# Designing an antibody Fv against TsaE

The target is the tRNA threonylcarbamoyladenosine biosynthesis protein TsaE from Candidatus Kaiserbacteria.

Target sequence: MKVTEIKINSLEELDAYGIDLLTQLQIKDRDKAVVLALSGDLGAGKTTLVQTIARDLGVIEVVTSPTFVIMKQYETSDKYFSKLIHIDAYRIEDVTEMKPLGFENLLKQANTLICIEWAERIKPLLPKDTLTLELANNNNGTHTIKSHG

Starting Fv, numbered sequentially along each chain: VH: EVQLQESGPSLVKPSQTLSLTCSVTGDSVTSDWWSWIRKFPGNKLEYMGYINDEGNTYYHPSLKSRISITRDTSKNQYYLQLNSVTTEDTATYYCARMPLDYWGQGTSVTVSS VL: DIVLTQSPATLSVTPGDSVSLSCRASQSLYKALHWYQQKSHESPRLLIKYASELESGIPSRFSGSGSGTDFTLSINSVETEDFGMYFCQQSLMEPLTFGGGTKLEIK

Folding the sequences together gives this model.
């Protein structure tokens, strides 16, 4: 089964989901960057999920939406991922324009987790083994997460 | 119609704390992201940090041990506190809305004994 | 930190001339590069966002181009009100950084 769908009814459930998700990511090959791709509309919970993951990794800073920058980097205290890179691809109009950004070099970094919001904007650049989540806000305090992985 | 206005002392002694206020009209400090930027003698600009719509902050790494950005939603103001100043902190200080589309007039601060 | 290098440091022109100001980044910015004007005793004013998007209210004689590491601000037929400092600023990643500026002055 490569597609799963779950409903998140509370922040506690999101936290539990984040722990399970991080465990799945930590067993991947860490000789290169591990990529988590997040898609969904504004308010779908993408940034909140990244905040949950960052907290579990021991990131000291409060993780905020990259809204006015394209990427943020954080040091972690996690023994598997020493670095978290948070990318917002919302402003990317043409995937070929990501080459000058040096994204290929980011993908080569060991012990690095890269979380990409609006990842559908750069889908051709994503590693084949990228874990992809589609998030949706149900507009009743709950969220749906559909994973492809 | 968004307007920002800095206020605070023009002279601060070394080792003291610099405290500045930005008064915002035409927008709410809880609706947008609000920044402090400074311009040194010689026209060098430095982005100092922000406070976002949720009240979370970002600080330039070189300032992180001495800087605090806070807000008062009832007064529609946000603040810069820079501790342990030296003469190297002499600059014109600006408040600005992200993405730096509206700026205050700037306030000149001299750090001198 | 991303370093932005502006050139020339000073540009002396006669009103009516057309000019180009350069900003070079120490790493690729995609299009996350913005241009500001600062006249004497004024605050910075946003001119161009994301390399080429003209800010509302800015005269069409201003234009921006470039992507990656090399960016250009162009002013067609400089007017007397255009003299002052011009800064580029990047928003690829934190810390946000500015270039050292180009002074546009009357010849």
């Amino acid at each position: 089964m490569k597609v799963t769908e779950i409903k998140i009814n509370s922040l506690e459930e999101l936290d539990a989901y984040g722990i399970d998700l991080l465990t799945q990511l930590q067993i991947k090959d860490r000789d290169k960057a591990v990529v988590l791709a997040l898609s969904g509309d504004l308010g779908a919970g993408k940034t909140t999920l990244v905040q949950t993951i960052a907290r579990d990794l021991g990131v000291i800073e409060v993780v905020t939406s990259p809204t006015f920058v394209i990427m943020k980097q954080y040091e972690t205290s996690d023994k598997y991922f020493s670095k978290l890179i948070h990318i917002d691809a919302y402003r990317i109009e043409d995937v070929t324009e990501m080459k000058p950004l040096g994204f290929e070099n980011l993908l080569k970094q060991a012990n690095t987790l890269i979380c990409i919001e609006w990842a559908e904007r750069i889908k051709p650049l994503l590693p084949k083994d990228t874990l992809t989540l589609e998030l949706a806000n149900n507009n009743n305090g709950t969220h749906t997460i559909k994973s492809h992985g | 119609e968004v307007q920002l206005q800095e206020s605070g002392p023009s002279l601060v002694k070394p080792s003291q704390t610099l405290s500045l206020t930005c008064s915002v009209t035409g927008d709410s400090v809880t609706s947008d992201w609000w920044s402090w930027i400074r311009k040194f003698p010689g026209n060098k600009l430095e982005y100092m940090g922000y406070i976002n719509d949720e009240g979370n902050t970002y600080y330039h790494p070189s300032l992180k041990s001495r800087i605090s950005i806070t807000r008062d939603t009832s007064k529609n103001q946000y603040y810069l506190q820079l501790n342990s100043v030296t003469t190297e902190d002499t600059a014109t200080y600006y408040c600005a809305r992200m993405p730096l589309d509206y700026w205050g007039q700037g306030t000149s601060v001299t750090v001198s004994s | 930190d991303i370093v932005l290098t502006q050139s020339p440091a000073t540009l002396s022109v006669t009103p009516g001339d057309s000019v180009s100001l350069s900003c070079r980044a120490s790493q690729s910015l995609y299009k996350a590069l913005h241009w500001y004007q600062q006249k004497s005793h004024e605050s910075p004013r946003l001119l161009i966002k994301y390399a080429s998007e003209l800010e509302s209210g800015i005269p069409s004689r201003f234009s921006g181009s470039g992507s990656g590491t090399d960016f250009t601000l162009s002013i067609n037929s400089v007017e007397t009100e255009d003299f002052g400092m011009y800064f580029c600023q990047q928003s690829l990643m934190e810390p946000l950084t500015f270039g050292g500026g180009t002074k546009l002055e009357i010849k």

All structures and binding effects described here are predicted by computation, and none has been measured.

## Variant 1

What happens when N is swapped to D at heavy-chain position 52, in CDR-H2?

Predicted affinity decreases sharply, so the starting design remains the reference, the best design so far, on which each variant is built and judged. N52 only grazes target T64, yet with D the Fv has no reliably modelled placement. The swap adds a negative charge, but that faint contact does not explain so large a loss.

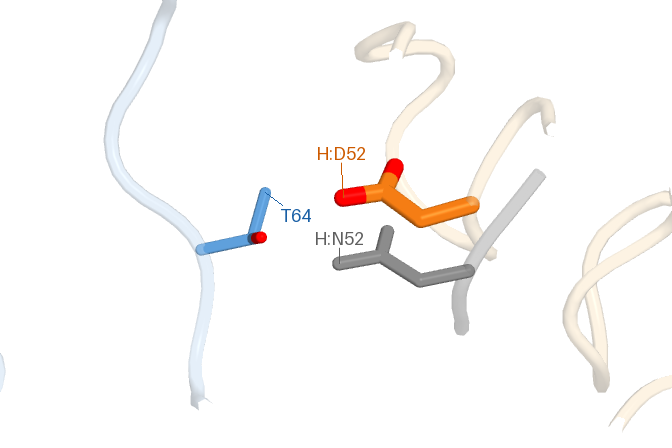
N to D at heavy-chain position 52 near target T64, with the old side chain gray, the new one orange and the target blue. Only one of the repeated predictions is pictured each time, with dashes for its possible hydrogen bonds; the text counts only contacts that most of the models share.

## Variant 2

How does P to I at heavy-chain position 99, in CDR-H3, affect binding?

This variant is expected to be a much weaker binder. P99 rests against target F68, whereas with I the binding arrangement becomes uncertain. Both residues are nonpolar, so proline's compact ring or its restraint on the backbone may be what matters. The reference keeps P99.

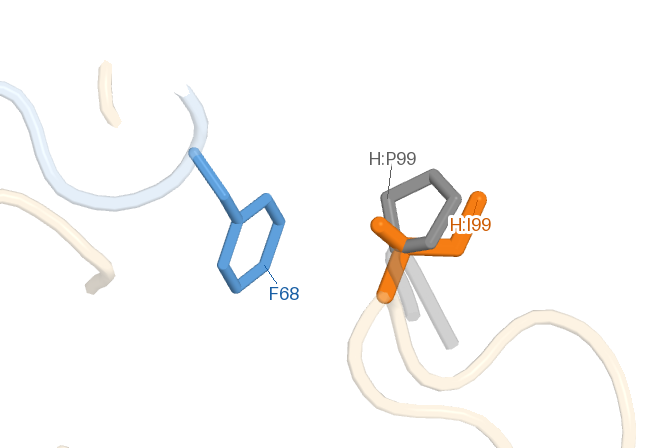
P to I at heavy-chain position 99, with target F68.

## Variant 3

What follows from L to F at light-chain position 92 and L to I at light-chain position 96, both in CDR-L3?

The pair is predicted to boost binding, and this variant becomes the reference. F92 keeps the backbone hydrogen bonds to target I70 and M71, while its packing shifts from target I70 and L101 to I70 and M71. I96 settles against target V69, which L96 only brushes, and light-chain M93 gains contact with target Q73. A closer fit to this nonpolar stretch is plausible, though neither swap can be credited alone.

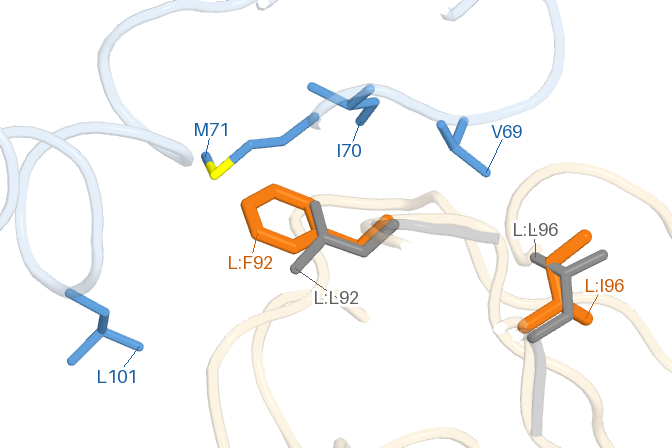
L to F at light-chain position 92 and L to I at 96, with target V69, I70, M71 and L101.

## Variant 4

What if W to Y at heavy-chain position 33, in CDR-H1, accompanies E to W at light-chain position 94, in CDR-L3?

The modelled interaction gets far weaker, and both swaps are dropped. W33 lies against target T67 and F68, but the smaller Y only skims target S65. W94 still meets target V69 and makes a backbone hydrogen bond to target M71, but it lacks the charge for E94's salt bridge to target K72.

Elsewhere, heavy-chain Y58 gains contact with target K72 and Y74, while light-chain Y30 and M93 lose target I70 and Q73, respectively. Either swap could account for the decline.

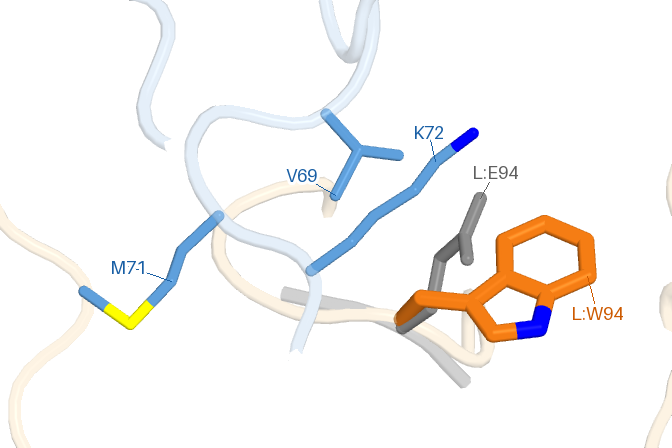
E to W at light-chain position 94, with target V69, M71 and K72.

## Variant 5

How does the design respond to M to S at heavy-chain position 98 plus P to W at heavy-chain position 99?

Predicted affinity decreases, and the reference stands. Both CDR-H3 positions still touch target F68, and W99 also reaches target T67. Light-chain I96 gains target F68, while light-chain M93 loses target Q73. The contacts do not clearly explain the result, although a small, polar serine may cover the aromatic ring less well than methionine.

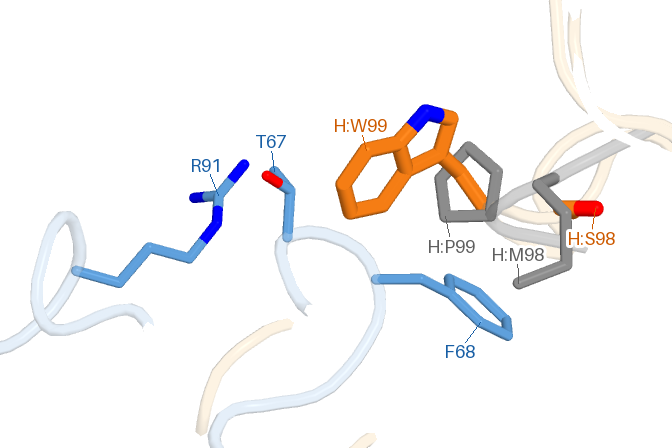
M to S at heavy-chain position 98 and P to W at 99, with target T67, F68 and R91.

## Variant 6

What comes of N to F at heavy-chain position 56, in CDR-H2, with S to I at light-chain position 28, in CDR-L1?

Together they are predicted to diminish binding, so neither is kept. Before and after, heavy-chain position 56 touches target V62 and light-chain position 28 touches target L101. The added nonpolar bulk finds no new partners, and the contacts leave the cause of the loss open.

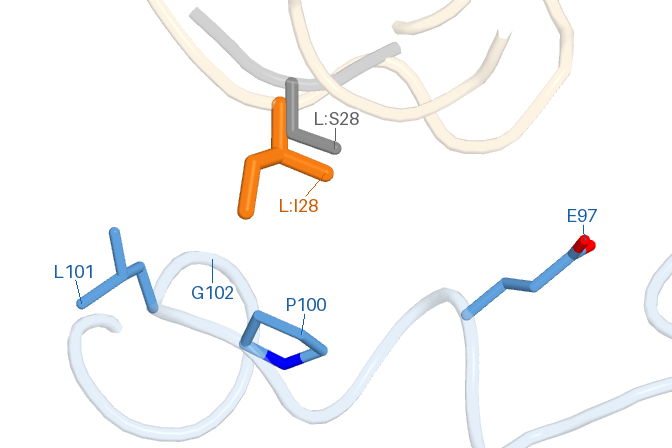
S to I at light-chain position 28, with target E97, P100, L101 and G102.

## Variant 7

What does E to G at light-chain position 94 do?

Predicted affinity decreases steeply, and E94 stays. Glutamate lies against target V69 and pairs its charge with target K72. Glycine has no side chain for either role and may also loosen the loop, which could explain why no dependable complex emerges.

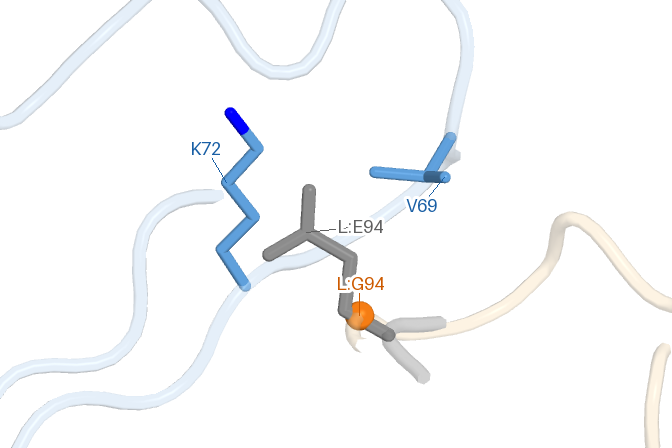
E to G at light-chain position 94, with target V69 and K72.

## Variant 8

How does E to A at light-chain position 94 compare with the reference?

It too is expected to be a far weaker binder and is set aside. The placement on the target is again uncertain. Alanine is less flexible than glycine, so the likelier common cause is loss of the glutamate side chain and its salt bridge to target K72.

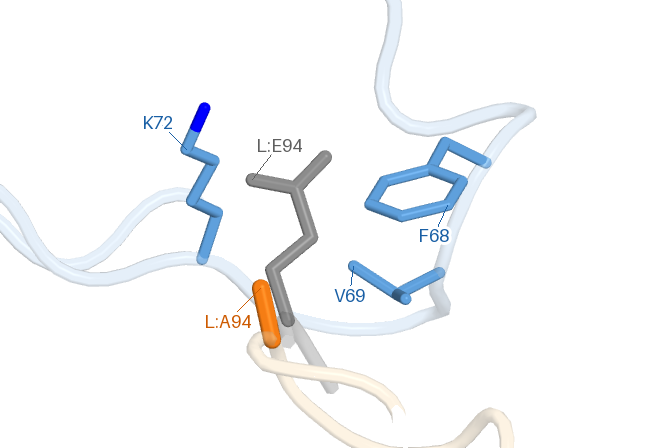
E to A at light-chain position 94, with target F68, V69 and K72.

## Variant 9

What is the effect of S to V at light-chain position 28?

The modelled interaction gets weaker, leaving the reference unchanged. V28 touches target L101 just as serine does, so the contacts offer no explanation. Alongside variant 6, this suggests that a branched, nonpolar side chain suits this loop position poorly, even beside a leucine.

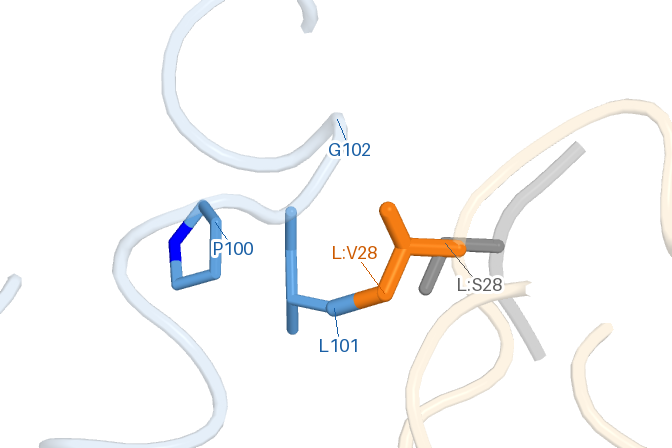
S to V at light-chain position 28, with target P100, L101 and G102.

## Variant 10

What about Y to R at heavy-chain position 50, in CDR-H2, together with S to R at light-chain position 28?

These swaps are predicted to diminish binding greatly and are not carried forward. In the reference, heavy-chain Y50 hydrogen-bonds to target T64 and K72, and light-chain S28 meets target L101. With the arginines, the Fv cannot be placed reliably. Repulsion between R50 and target K72 is one possible cause, but the two effects cannot be separated.

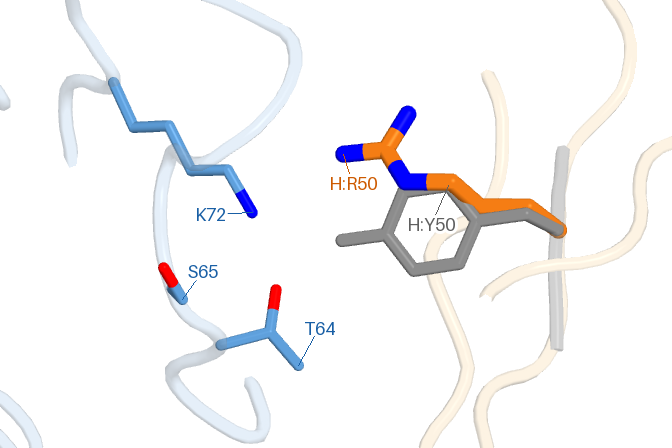
Y to R at heavy-chain position 50, with the variant laid onto the earlier design's pose beside target T64, S65 and K72.

## Variant 11

How does Y to I at light-chain position 30, in CDR-L1, fare?

The variant is expected to be a weaker binder, so Y30 remains. Tyrosine nestles among target I70, I92, E97 and M98 and hydrogen-bonds to the backbone of target E93. Isoleucine keeps much of that packing, trading target M98 for L101, but loses the hydrogen bond. The site seems to favor a broad ring with a polar tip.

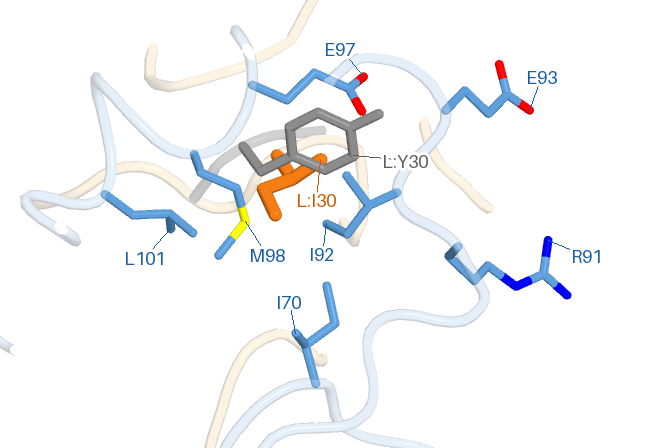
Y to I at light-chain position 30, with target I70, R91, I92, E93, E97, M98 and L101.

## Variant 12

What results from S to N at light-chain position 52, in CDR-L2, and M to L at light-chain position 93, in CDR-L3?

Predicted affinity increases, and both swaps enter the reference. Neither S52 nor N52 makes lasting contact with the target, while L93 sits against target M71 and Q73 as methionine does. The less flexible leucine may fit there at lower cost, but the contacts do not reveal which swap helps.

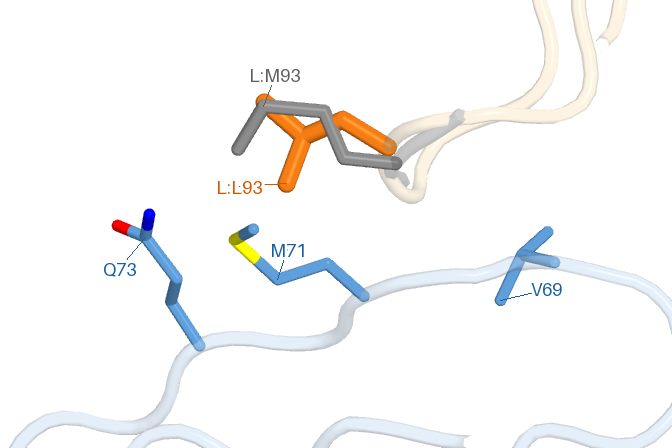
M to L at light-chain position 93, with target V69, M71 and Q73.

## Variant 13

What happens with S to D at light-chain position 28?

The modelled interaction gets stronger, making this the new reference. Where serine touches target L101, aspartate lies against target K99 and hydrogen-bonds to its backbone. Light-chain K31 also gains packing with target E97, while heavy-chain W33 loses contact with target S65. The new hydrogen bond, which V and I side chains cannot make, probably contributes. The lysine's positive charge may help too, although no salt bridge is seen.

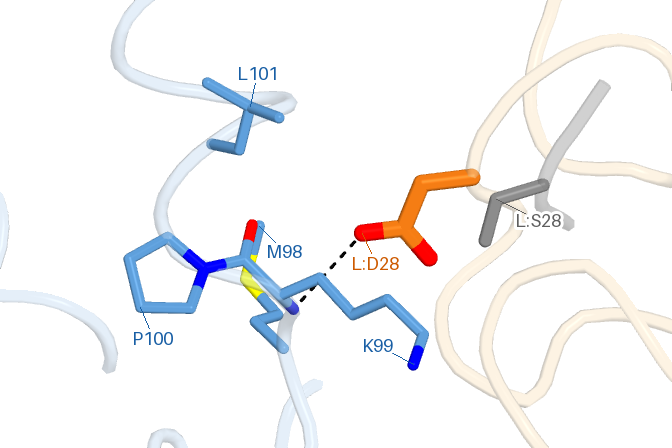
S to D at light-chain position 28, with target M98, K99, P100 and L101.

## Variant 14

What does N to D at heavy-chain position 52 do in the current reference?

Predicted affinity is essentially unchanged, and the swap is not adopted. Either residue only grazes target T64, though heavy-chain W33 loses contact with target T67. The same swap carries a large predicted cost in variant 1, so the light-chain swaps adopted since may make the interface more tolerant.

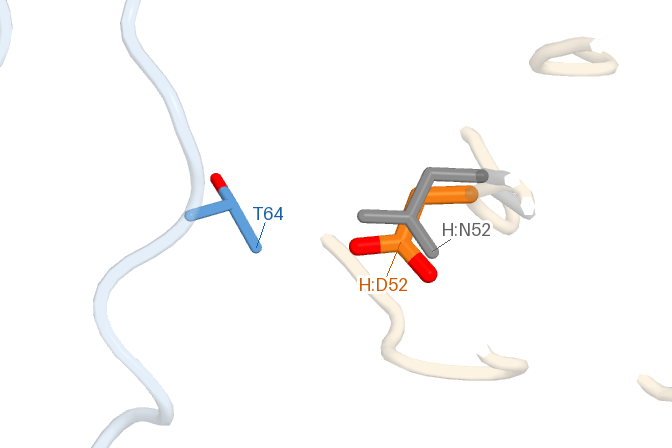
N to D at heavy-chain position 52, with target T64.

## Variant 15

What if V to I at heavy-chain position 29, in CDR-H1, joins N to D at heavy-chain position 52?

The modelled interaction stays about as strong, and the reference holds. Neither V29 nor I29 consistently reaches the target, and D52 again just brushes target T64. Comparison with variant 14 suggests that the extra carbon at position 29 matters little.

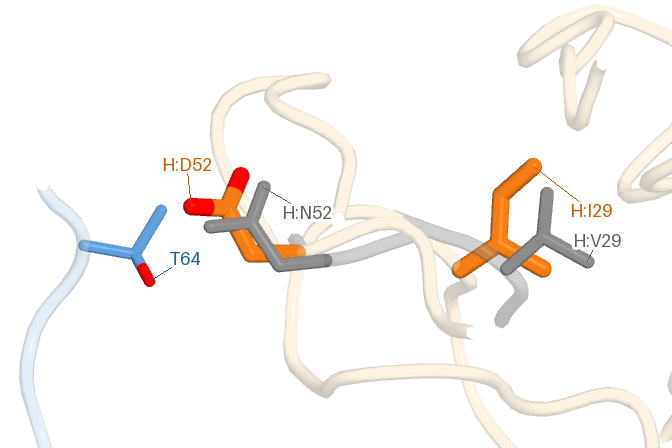
V to I at heavy-chain position 29 and N to D at 52, with target T64.

## Variant 16

How do N to G at heavy-chain position 52 and L to I at light-chain position 93 play out?

Predicted affinity decreases greatly, and neither swap is kept. G52 gives up the faint contact with target T64, and heavy-chain Y50 loses its hydrogen bond to that residue. I93 retains leucine's partners, target M71 and Q73. Glycine may unsettle CDR-H2, or isoleucine's branching near the backbone may strain CDR-L3, but neither is tested alone.

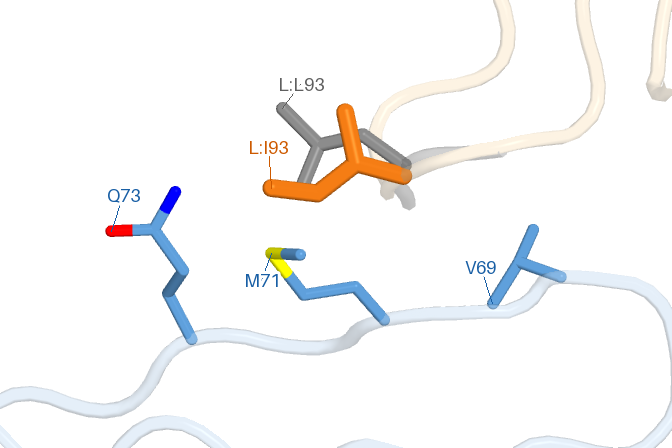
L to I at light-chain position 93, with target V69, M71 and Q73.

## The final design

Variant 13 is the best overall and is expected to be a much stronger binder than the starting design. All its swaps are at light-chain positions: S to D at 28, S to N at 52, L to F at 92, M to L at 93 and L to I at 96.

Final Fv: VH: EVQLQESGPSLVKPSQTLSLTCSVTGDSVTSDWWSWIRKFPGNKLEYMGYINDEGNTYYHPSLKSRISITRDTSKNQYYLQLNSVTTEDTATYYCARMPLDYWGQGTSVTVSS VL: DIVLTQSPATLSVTPGDSVSLSCRASQDLYKALHWYQQKSHESPRLLIKYANELESGIPSRFSGSGSGTDFTLSINSVETEDFGMYFCQQSFLEPITFGGGTKLEIK

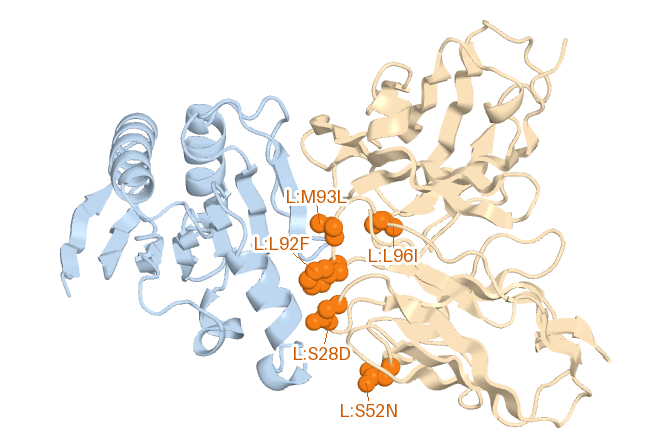
The whole final complex, with the target pale blue, the binder pale orange and side chains that differ from the start as orange spheres.

## What this target wants from a binder

The predictions favor a CDR-L3 that pairs its backbone with target I70 and M71 and surrounds that stretch with nonpolar side chains. Light-chain F92, L93 and I96 do this, though each is supported only as part of a paired swap. Light-chain position 94 appears to need glutamate opposite target K72, since every replacement tried comes with a large predicted loss.

In CDR-L1, the models prefer side chains that can hydrogen-bond to the target backbone: light-chain D28 at target K99 and the aromatic light-chain Y30 at target E93. Branched, nonpolar replacements are disfavored at both. Light-chain K31 and heavy-chain K64 add salt bridges to target E97 and E61, respectively, but neither is varied.

Among heavy-chain residues, the predictions favor keeping the nonpolar W33, M98 and P99 around target F68, with the clearest evidence for proline, and keeping Y50 to hydrogen-bond with target T64 and K72. Arginine at heavy-chain position 50 and glycine at 52 are suspect on the evidence of paired swaps. Aspartate at heavy-chain position 52 brings no predicted gain, and its cost depends on the rest of the design.